The binder covers a patch of helix and loop on a glyoxalase from Lachnospiraceae. The patch is rich in acidic side chains, with exposed phenylalanines among them, a glycine turn at one edge and the chain's last residues at another. The binder is an antibody Fv. Its heavy chain sits over most of the acidic and greasy surface, and its light chain covers the glycine turn and nearby acids.

Every structure and every outcome below is computed; none has been measured in a laboratory.

Target, glyoxalase: MVYDKKVLQVFLKNQGKLFDESVADSLEEADEFLDDCCAQVCDSKKALVKYMKDNLDCGGMSDSEILDSAEVFDIGDGRYLVVEG

Starting binder, heavy then light chain: VH: EVQLVESGGALVQPGRSLRLSCAASGFTGRILFMHWVRQAPGKGLEWVSGIFFFRGRTGYADSVKGRFTISRDNAKNSLYLQVNSLRAEDTALYYCVKEGPYGRLSGSGKLGGMYWGQGTLVTVSS VL: DIVMTQFPLSLPVTPGEPASISCRSSQSLLDKFGRYKLDWYLQKPGQSPQLLIYLASNRASGVPDRFSGSGSGTDFTLKISRVEAEDVGVYYCMQSLESRTFGQGTRLEIK

Computed backbone of the complex, before any changes:
Amino acid sequence: MVYDKKVLQVFLKNQGKLFDESVADSLEEADEFLDDCCAQVCDSKKALVKYMKDNLDCGGMSDSEILDSAEVFDIGDGRYLVVEG
Amino acid sequence: EVQLVESGGALVQPGRSLRLSCAASGFTGRILFMHWVRQAPGKGLEWVSGIFFFRGRTGYADSVKGRFTISRDNAKNSLYLQVNSLRAEDTALYYCVKEGPYGRLSGSGKLGGMYWGQGTLVTVSS
Amino acid sequence: DIVMTQFPLSLPVTPGEPASISCRSSQSLLDKFGRYKLDWYLQKPGQSPQLLIYLASNRASGVPDRFSGSGSGTDFTLKISRVEAEDVGVYYCMQSLESRTFGQGTRLEIK
Repeated sequence: MVYDKKVLQVFLKNQGKLFDESVADSLEEADEFLDDCCAQVCDSKKALVKYMKDNLDCGGMSDSEILDSAEVFDIGDGRYLVVEG
Repeated sequence: EVQLVESGGALVQPGRSLRLSCAASGFTGRILFMHWVRQAPGKGLEWVSGIFFFRGRTGYADSVKGRFTISRDNAKNSLYLQVNSLRAEDTALYYCVKEGPYGRLSGSGKLGGMYWGQGTLVTVSS
Repeated sequence: DIVMTQFPLSLPVTPGEPASISCRSSQSLLDKFGRYKLDWYLQKPGQSPQLLIYLASNRASGVPDRFSGSGSGTDFTLKISRVEAEDVGVYYCMQSLESRTFGQGTRLEIK
């Protein structure tokens, strides 16, 4: 497992905000999909904003707009998962 | 510019087979879901088949199960439909369709919706 | 299979007037993520279909504000606040909850 169980559970529950059809239906499938996408876990809001600005075309977006992006999943423990669709 | 170009449609006799192709270009990022949708002359739209490019999971309309086979080539960003045992009711314009994700930051697929080709015409006539 | 029923099938409209197209599904289109898996397409004469509305109420990129979608469960509506000549064509609803099924289409014509 590349990603921890809490990250995988959040993605499984919330993947519909980014994808029309389910891309994963189990923890194992979610881990494989996220690993293939090189999905990034950010340890804080500050780390998330820096990652998004460095790696995605989010110029001109406020921090609030970045946090509300379909690509951003709030893990609920202060971490964020970034998935490119 | 995102483009989907279908090919392989022809005029054939009932019982024959064809292989339809769709080449996808102008995308950034990956292709995840693609579909075939057909439209008989003067009629409405009918979904035929879909495929998940990452895992190869397929789906088919009941009207084509057992006769049609969808496939893809990830390296070529290409979608295929093998259409066997063709019948007069399979006469239609066959569209290639690509889904986009809902995110606006992810490559060319960031629009919530589907991209459609121009279609390739299959005519089944004796 | 989920059956999609559109009405009316033919809709003559005077330019500048509103239009409303209804779509009914044989079962709820609510998915496990809380979304209604219902899209609206417009096929203009001689063209491929274009997405107008996705997930019942979201306008696709580039779609004018005069188009709006609403509904829940099994009943969905596409509204055009003021019809323009460029809006002519056939409107389709499509469910994507289980496979995909289109409604029969609604032909919108200028009268």

Numbering is sequential along each chain. Each design is made on the template, the best binder so far.

**Design 1: heavy R30K, light F33H**

In the template, heavy Arg30 forms a salt bridge with target Asp36, and light Phe33 packs against target Lys13, Gln15 and Gly16. Swap in R30K and F33H together and the binder ends up far weaker, by prediction. The template stays. The modelled pose is a different one: heavy Lys30 pairs with target Glu71, while light His33 lies against target Asp31, Glu32 and Asp35. Histidine is more polar than phenylalanine, which may suit the glycine turn less, but the two swaps are not separated.

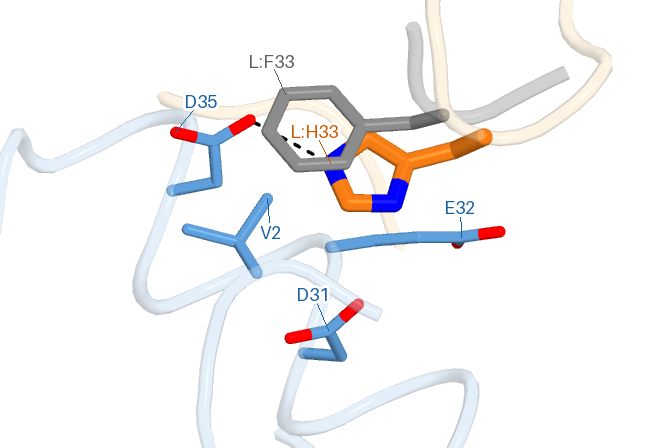
Close-up of light F33H, with the old side chain gray, the new one orange, and target Val2, Asp31, Glu32 and Asp35 blue. In every panel, a dashed line is a polar contact in that particular model; the description keeps to bonds found in a majority of the models.

**Design 2: heavy F52I, light K37R**

Heavy Phe52 packs on target Val23. Light Lys37 forms a salt bridge with target Asp20 and also hydrogen-bonds to its backbone. Predicted binding strength for the F52I and K37R variant seems far lower than for the template, which stays. The model settles on no dependable placement, so there are no new contacts to read. K37R keeps the positive charge, so charge alone doesn't account for the drop.

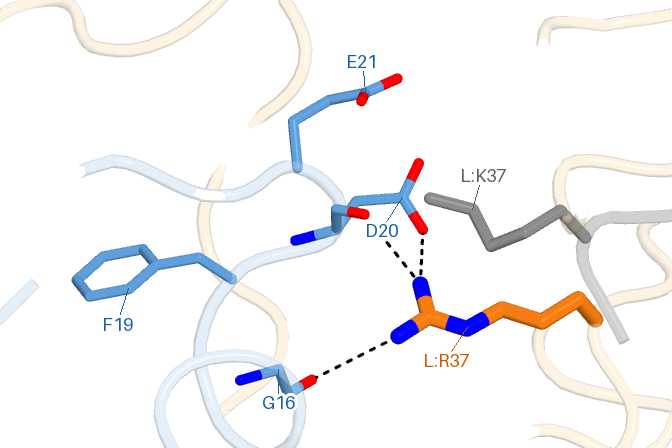
Close-up of light K37R near target Gly16, Phe19, Asp20 and Glu21.

**Design 3: heavy F52L, E99V and S106G**

Heavy Phe52 packs on target Val23. Heavy Glu99 sits close to target Asp20 and Glu21, like charge beside like. Heavy Ser106 hydrogen-bonds to target Glu71 and Gly85. Basically, the three swaps push predicted binding nowhere much, and the template stays. Leu52 still packs on Val23, Val99 packs on Asp20, and Gly106 is left with only a faint touch on Asp57. Elsewhere, heavy Arg55 gains a salt bridge with target Glu29. Leucine is also greasy, which may be why it can stand in for phenylalanine here.

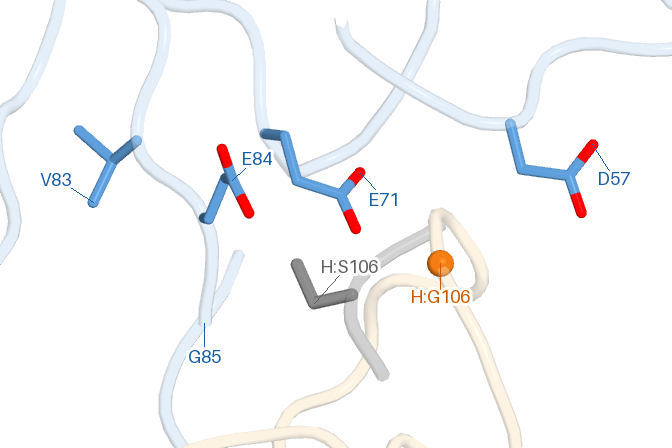
Close-up of heavy S106G near target Asp57, Glu71, Val83, Glu84 and Gly85.

**Design 4: heavy L105I, light R100Y**

Heavy Leu105 packs on target Cys58, Met61 and Glu71, with a backbone hydrogen bond to Glu71. Light Arg100 forms salt bridges with target Asp20 and Glu21. On the matter of L105I with R100Y, predicted binding improves, and both swaps carry forward into the template. Ile105 keeps the old contacts and adds target Leu56. Tyr100 gives up the salt bridges for packing and a hydrogen bond at Glu21. The extra greasy contact may help, though the pair doesn't show which swap matters.

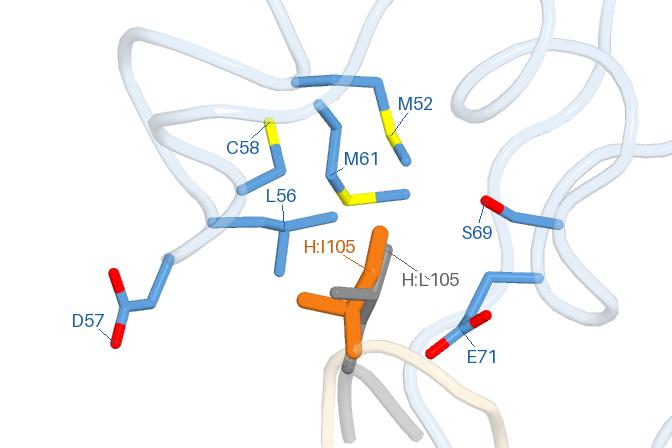
Close-up of heavy L105I near target Met52, Leu56, Asp57, Cys58, Met61, Ser69 and Glu71.

**Design 5: heavy S106R, light F33L**

In the new template, heavy Ser106 has no steady target contact, and light Phe33 packs on target Asn14, Gly16 and Lys17. Swap in S106R and F33L and the binder ends up far weaker in the model's ranking. The template stays. Arg106 finds no steady partner either, the pose shifts, and Leu33 keeps Gly16 and Lys17 but loses Asn14. Leucine has no aromatic ring, a possible cost at the glycine turn, but Arg106 may share the blame.

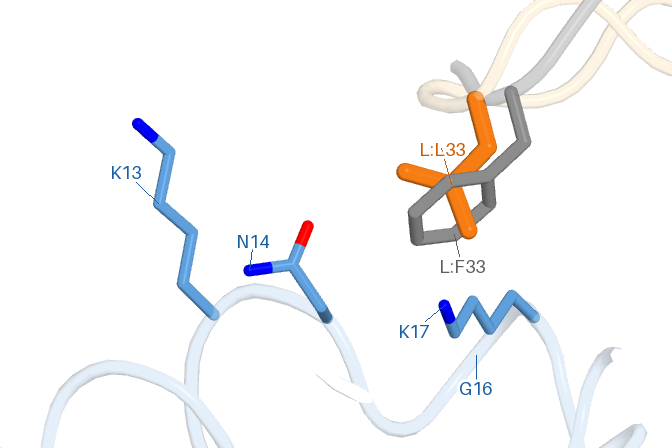
Close-up of light F33L near target Lys13, Asn14, Gly16 and Lys17.

**Design 6: heavy P101N, light Y36N**

Heavy Pro101 only grazes target Gly85, and light Tyr36 has no steady target contact. Predicted binding strength for the P101N and Y36N variant seems higher than for the template, so both swaps carry forward. Asn101 packs on target Leu18 and Gly85, while light Asn36 still touches nothing. Nearby, heavy His35 gains a hydrogen bond to target Glu21, and heavy Tyr102 regains its backbone pairing with Leu18. The fuller contact at 101 is a plausible reason, not an isolated one.

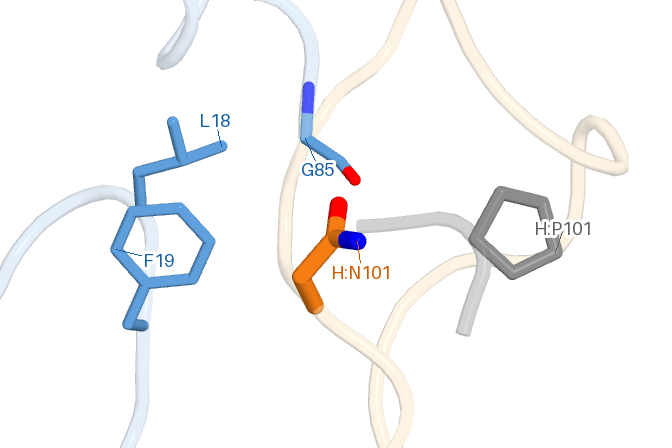
Close-up of heavy P101N, the old binder laid onto the new pose, near target Leu18, Phe19 and Gly85.

**Design 7: heavy F52I and Y102L**

Heavy Phe52 packs on target Val23. Heavy Tyr102 packs on target Leu18 and Asp20, pairs backbone to backbone with Leu18, and hydrogen-bonds to Asp20. Basically, F52I with Y102L pushes predicted binding sharply downward, and the template stays. Again the model finds no dependable placement. Leucine can't offer the tyrosine's hydroxyl to Asp20, which may be part of the loss.

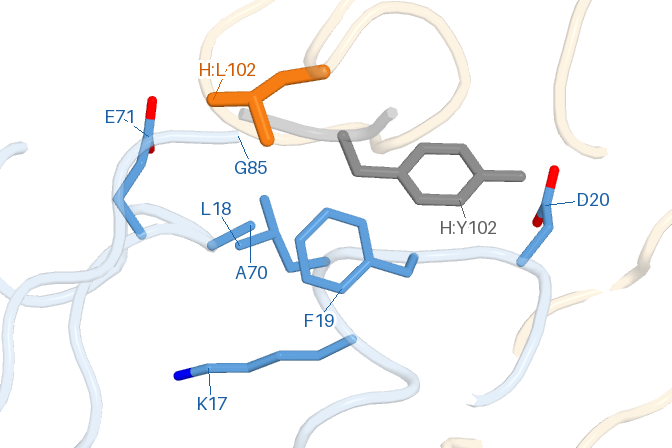
Close-up of heavy Y102L, the variant laid onto the earlier design's pose, near target Lys17, Leu18, Phe19, Asp20, Ala70, Glu71 and Gly85.

**Design 8: heavy E99Q and L111S, light E98S**

Heavy Glu99 packs on target Glu21 and sits among like charges there and at Asp20. Heavy Leu111 and light Glu98 have no steady target contact. On the matter of these three swaps, predicted binding is about unchanged, and the template stays. Gln99 hydrogen-bonds to Asp20, while Ser111 and Ser98 touch nothing. Heavy His35 loses its bond to Glu21, but heavy Arg57 and light Tyr100 both gain one there. These exchanges may roughly cancel.

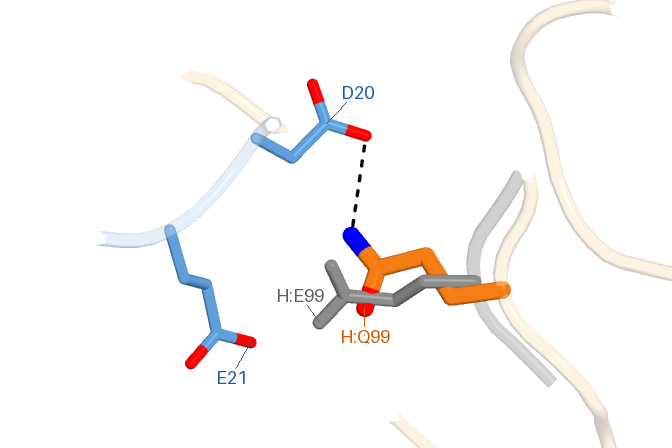
Close-up of heavy E99Q near target Asp20 and Glu21.

**Design 9: heavy Y102A, light F33Y and Y100N**

Heavy Tyr102 holds target Leu18 and Asp20 as before. Light Phe33 packs on target Asn14, Gly16 and Lys17, and light Tyr100 hydrogen-bonds to Asp20. Swap in all three and the binder ends up far weaker, as predicted binding goes. The template stays. The pose shifts: Ala102 packs on Leu18 and Phe19 but makes no hydrogen bonds, Tyr33 keeps only Gly16, and Asn100 has no steady contact. Alanine is too small to replace the tyrosine's reach, a likely part of the drop.

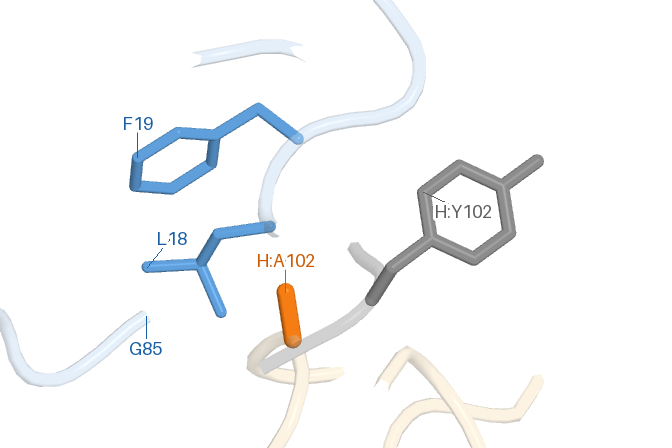
Close-up of heavy Y102A, the old binder laid onto the new pose, near target Leu18, Phe19 and Gly85.

**Design 10: heavy L32F and I105T**

Heavy Leu32 packs on target Phe19 and Phe33. Heavy Ile105 packs on target Met52, Leu56, Met61 and Glu71, with a backbone hydrogen bond to Glu71. Predicted binding strength for the L32F and I105T variant seems far lower than for the template, which stays. The pose shifts, Phe32 has no steady contact, and Thr105 only brushes Ala70. Threonine is more polar than isoleucine, so it probably suits the greasy pocket less.

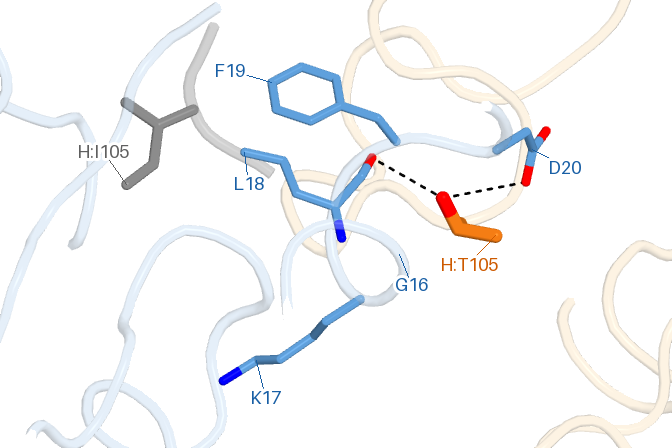
Close-up of heavy I105T, the old binder laid onto the new pose, near target Gly16, Lys17, Leu18, Phe19 and Asp20.

**Design 11: heavy I105L, light S96R**

Heavy Ile105 fills the same greasy pocket, and light Ser96 just grazes target Asp20. Basically, I105L with S96R pushes predicted binding downward, and the template stays. Leu105 gains Cys58 but loses Met61. Arg96 forms a salt bridge with Asp20, yet heavy His35 loses its bond to Glu21 and heavy Arg55 its bond to the backbone of Glu29. The new charge pair apparently doesn't make up for what is lost.

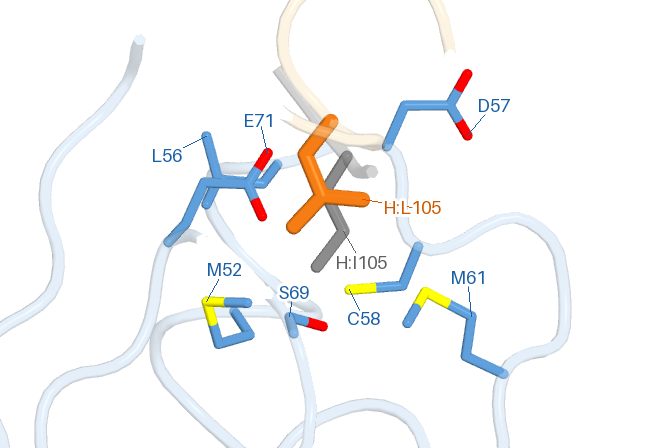
Close-up of heavy I105L near target Met52, Leu56, Asp57, Cys58, Met61, Ser69 and Glu71.

**Design 12: heavy R30P, R57K and N101A**

Heavy Arg30 forms its salt bridge with target Asp36, heavy Arg57 hydrogen-bonds to the backbone of target Ser22, and heavy Asn101 packs on Leu18 and Gly85. On the matter of these three swaps, predicted binding suffers badly, and the template stays. Pro30 and Ala101 have no steady contact, and Lys57 barely meets Asp25. Proline carries no charge to answer Asp36, one likely loss among three.

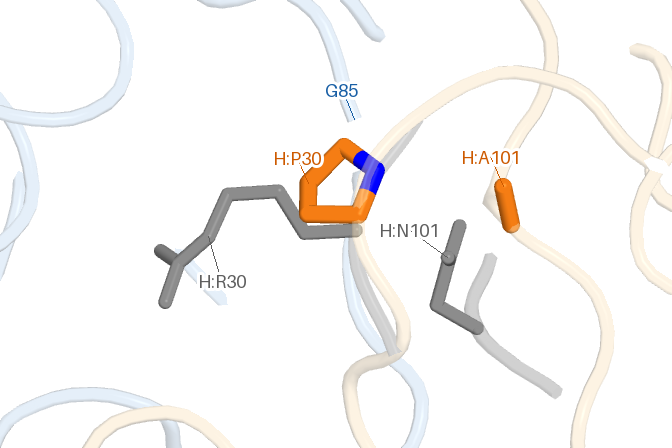
Close-up of heavy N101A and R30P, the old binder laid onto the new pose, near target Gly85.

**Design 13: light K32Q, E98S and Y100F**

Light Lys32 hydrogen-bonds to the backbone of target Lys13, light Glu98 touches nothing steadily, and light Tyr100 hydrogen-bonds to target Asp20. Swap in all three and the binder ends up stronger, by prediction, so all three carry forward. Gln32 keeps the bond to Lys13, Ser98 remains without contact, and Phe100 loses the bond to Asp20. The contacts don't explain the gain.

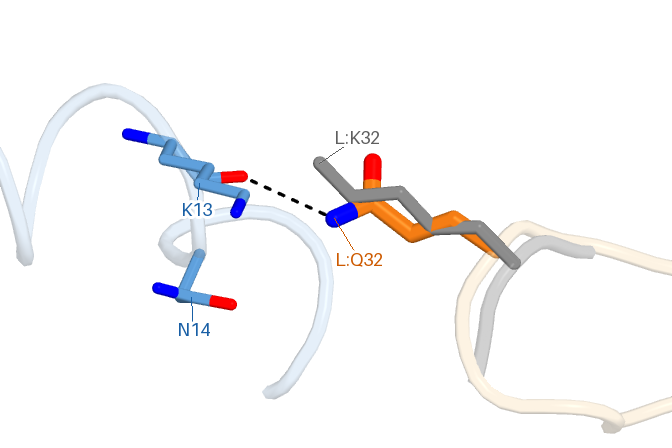
Close-up of light K32Q near target Lys13 and Asn14.

**Design 14: heavy R55G, E99Q and I105L**

Heavy Arg55 forms salt bridges with target Glu29 and Glu32 and hydrogen-bonds to the backbone of Glu29. Heavy Glu99 packs on Glu21, and heavy Ile105 packs on Met52, Leu56, Cys58, Met61 and Glu71. Predicted binding strength for this variant seems lower than for the template, which stays. Gly55 makes no steady contact, Gln99 barely meets Asp20 and Glu21, and Leu105 loses Cys58 and Met61. Glycine has no side chain to answer the two glutamates, a probable contributor.

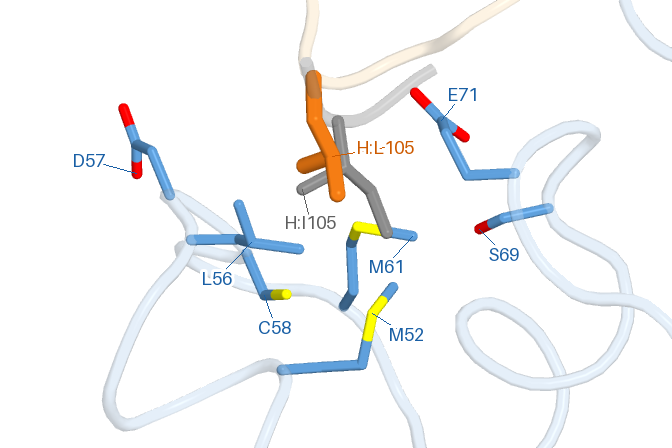
Close-up of heavy I105L near target Met52, Leu56, Asp57, Cys58, Met61, Ser69 and Glu71.

**Design 15: heavy R104A and L111Y**

Heavy Arg104 packs on target Met61 and makes a backbone hydrogen bond to Glu71. Heavy Leu111 has no steady target contact. Basically, R104A with L111Y pushes predicted binding nowhere much, and the template stays. Ala104 loses Met61 but keeps the backbone bond, which doesn't depend on the side chain, and Tyr111 touches nothing. That retained bond may be why so little changes.

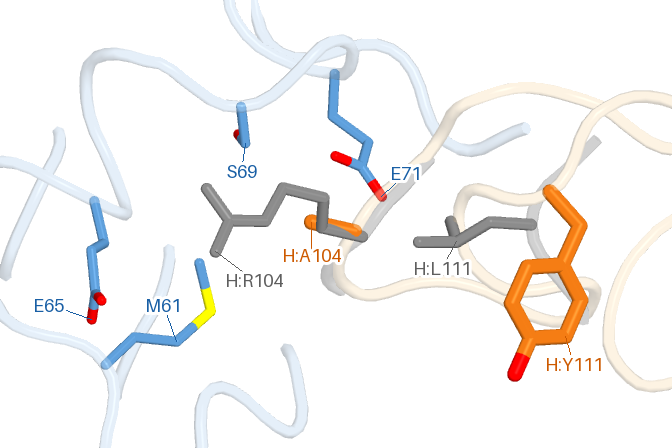
Close-up of heavy R104A and L111Y near target Met61, Glu65, Ser69 and Glu71.

**Design 16: heavy F54Y, light F33Y**

Heavy Phe54 packs on target Glu32, Phe33 and Asp36, and light Phe33 packs on Asn14, Gly16 and Lys17. On the matter of F54Y with F33Y, predicted binding suffers badly, and the template stays. Tyr54 gains hydrogen bonds to Asp36 and the backbone of Glu32 but no longer packs on Glu32. Tyr33 keeps its packing and adds hydrogen bonds to the turn's backbone. Most contacts hold or grow, so they don't explain the size of the drop.

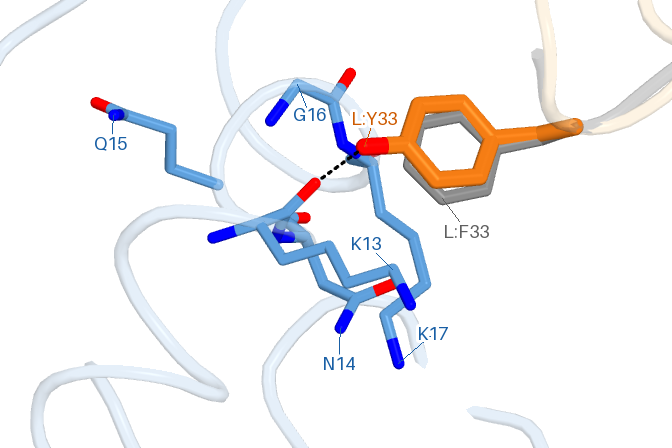
Close-up of light F33Y near target Lys13, Asn14, Gln15, Gly16 and Lys17.

**The overall best**

The best binder is the one from Design 13, predicted to bind far more strongly than the start. It carries heavy P101N and L105I, and light K32Q, Y36N, E98S and R100F, the last reached by way of tyrosine.

Final binder, heavy then light chain: VH: EVQLVESGGALVQPGRSLRLSCAASGFTGRILFMHWVRQAPGKGLEWVSGIFFFRGRTGYADSVKGRFTISRDNAKNSLYLQVNSLRAEDTALYYCVKEGNYGRISGSGKLGGMYWGQGTLVTVSS VL: DIVMTQFPLSLPVTPGEPASISCRSSQSLLDQFGRNKLDWYLQKPGQSPQLLIYLASNRASGVPDRFSGSGSGTDFTLKISRVEAEDVGVYYCMQSLSSFTFGQGTRLEIK

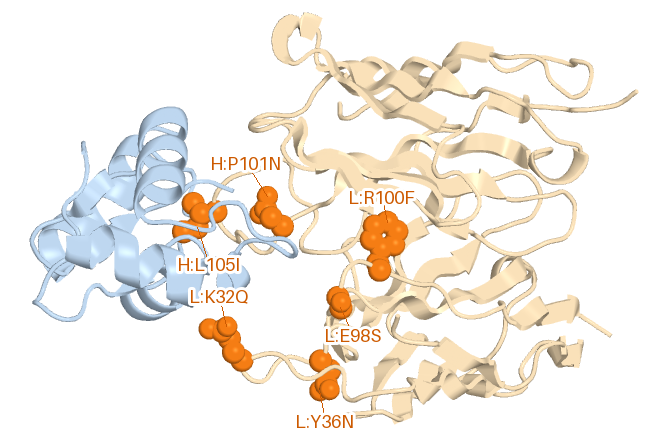
The whole final complex, target pale blue and binder pale orange, with the side chains that differ from the start as orange spheres.

**What this target wants from a binder**

The predictions favor arginine at heavy 30 and 55, facing target Asp36 and the Glu29 and Glu32 pair. Lysine or proline at 30, and glycine at 55, appear only in weaker designs. Heavy 102 favors tyrosine, which both packs on Leu18 and hydrogen-bonds to Asp20; leucine and alanine each come with large predicted losses. Heavy 105 favors a greasy side chain in the pocket around Met52, Leu56 and Met61. Isoleucine looks better than leucine and threonine looks poor, though each was tried only alongside other swaps.

Phenylalanine is the safer choice at light 33, since histidine, leucine and tyrosine all sit in far weaker designs, always with partners. The same caution applies to tyrosine at heavy 54. At heavy 52, leucine is tolerated while isoleucine appears twice in designs that lose their pose. Asparagine at heavy 101 is favored over proline and alanine, again without isolation.

Acidic surface doesn't mean that every added positive charge pays. Light 100 does well in the predictions after losing its arginine, and a new arginine at light 96 comes with a weaker design. Heavy 99 and 111 and the side chain of heavy 104 look freer to vary. The main things to avoid are losing the heavy-chain arginines, shrinking Tyr102, and putting polar side chains into the greasy pocket.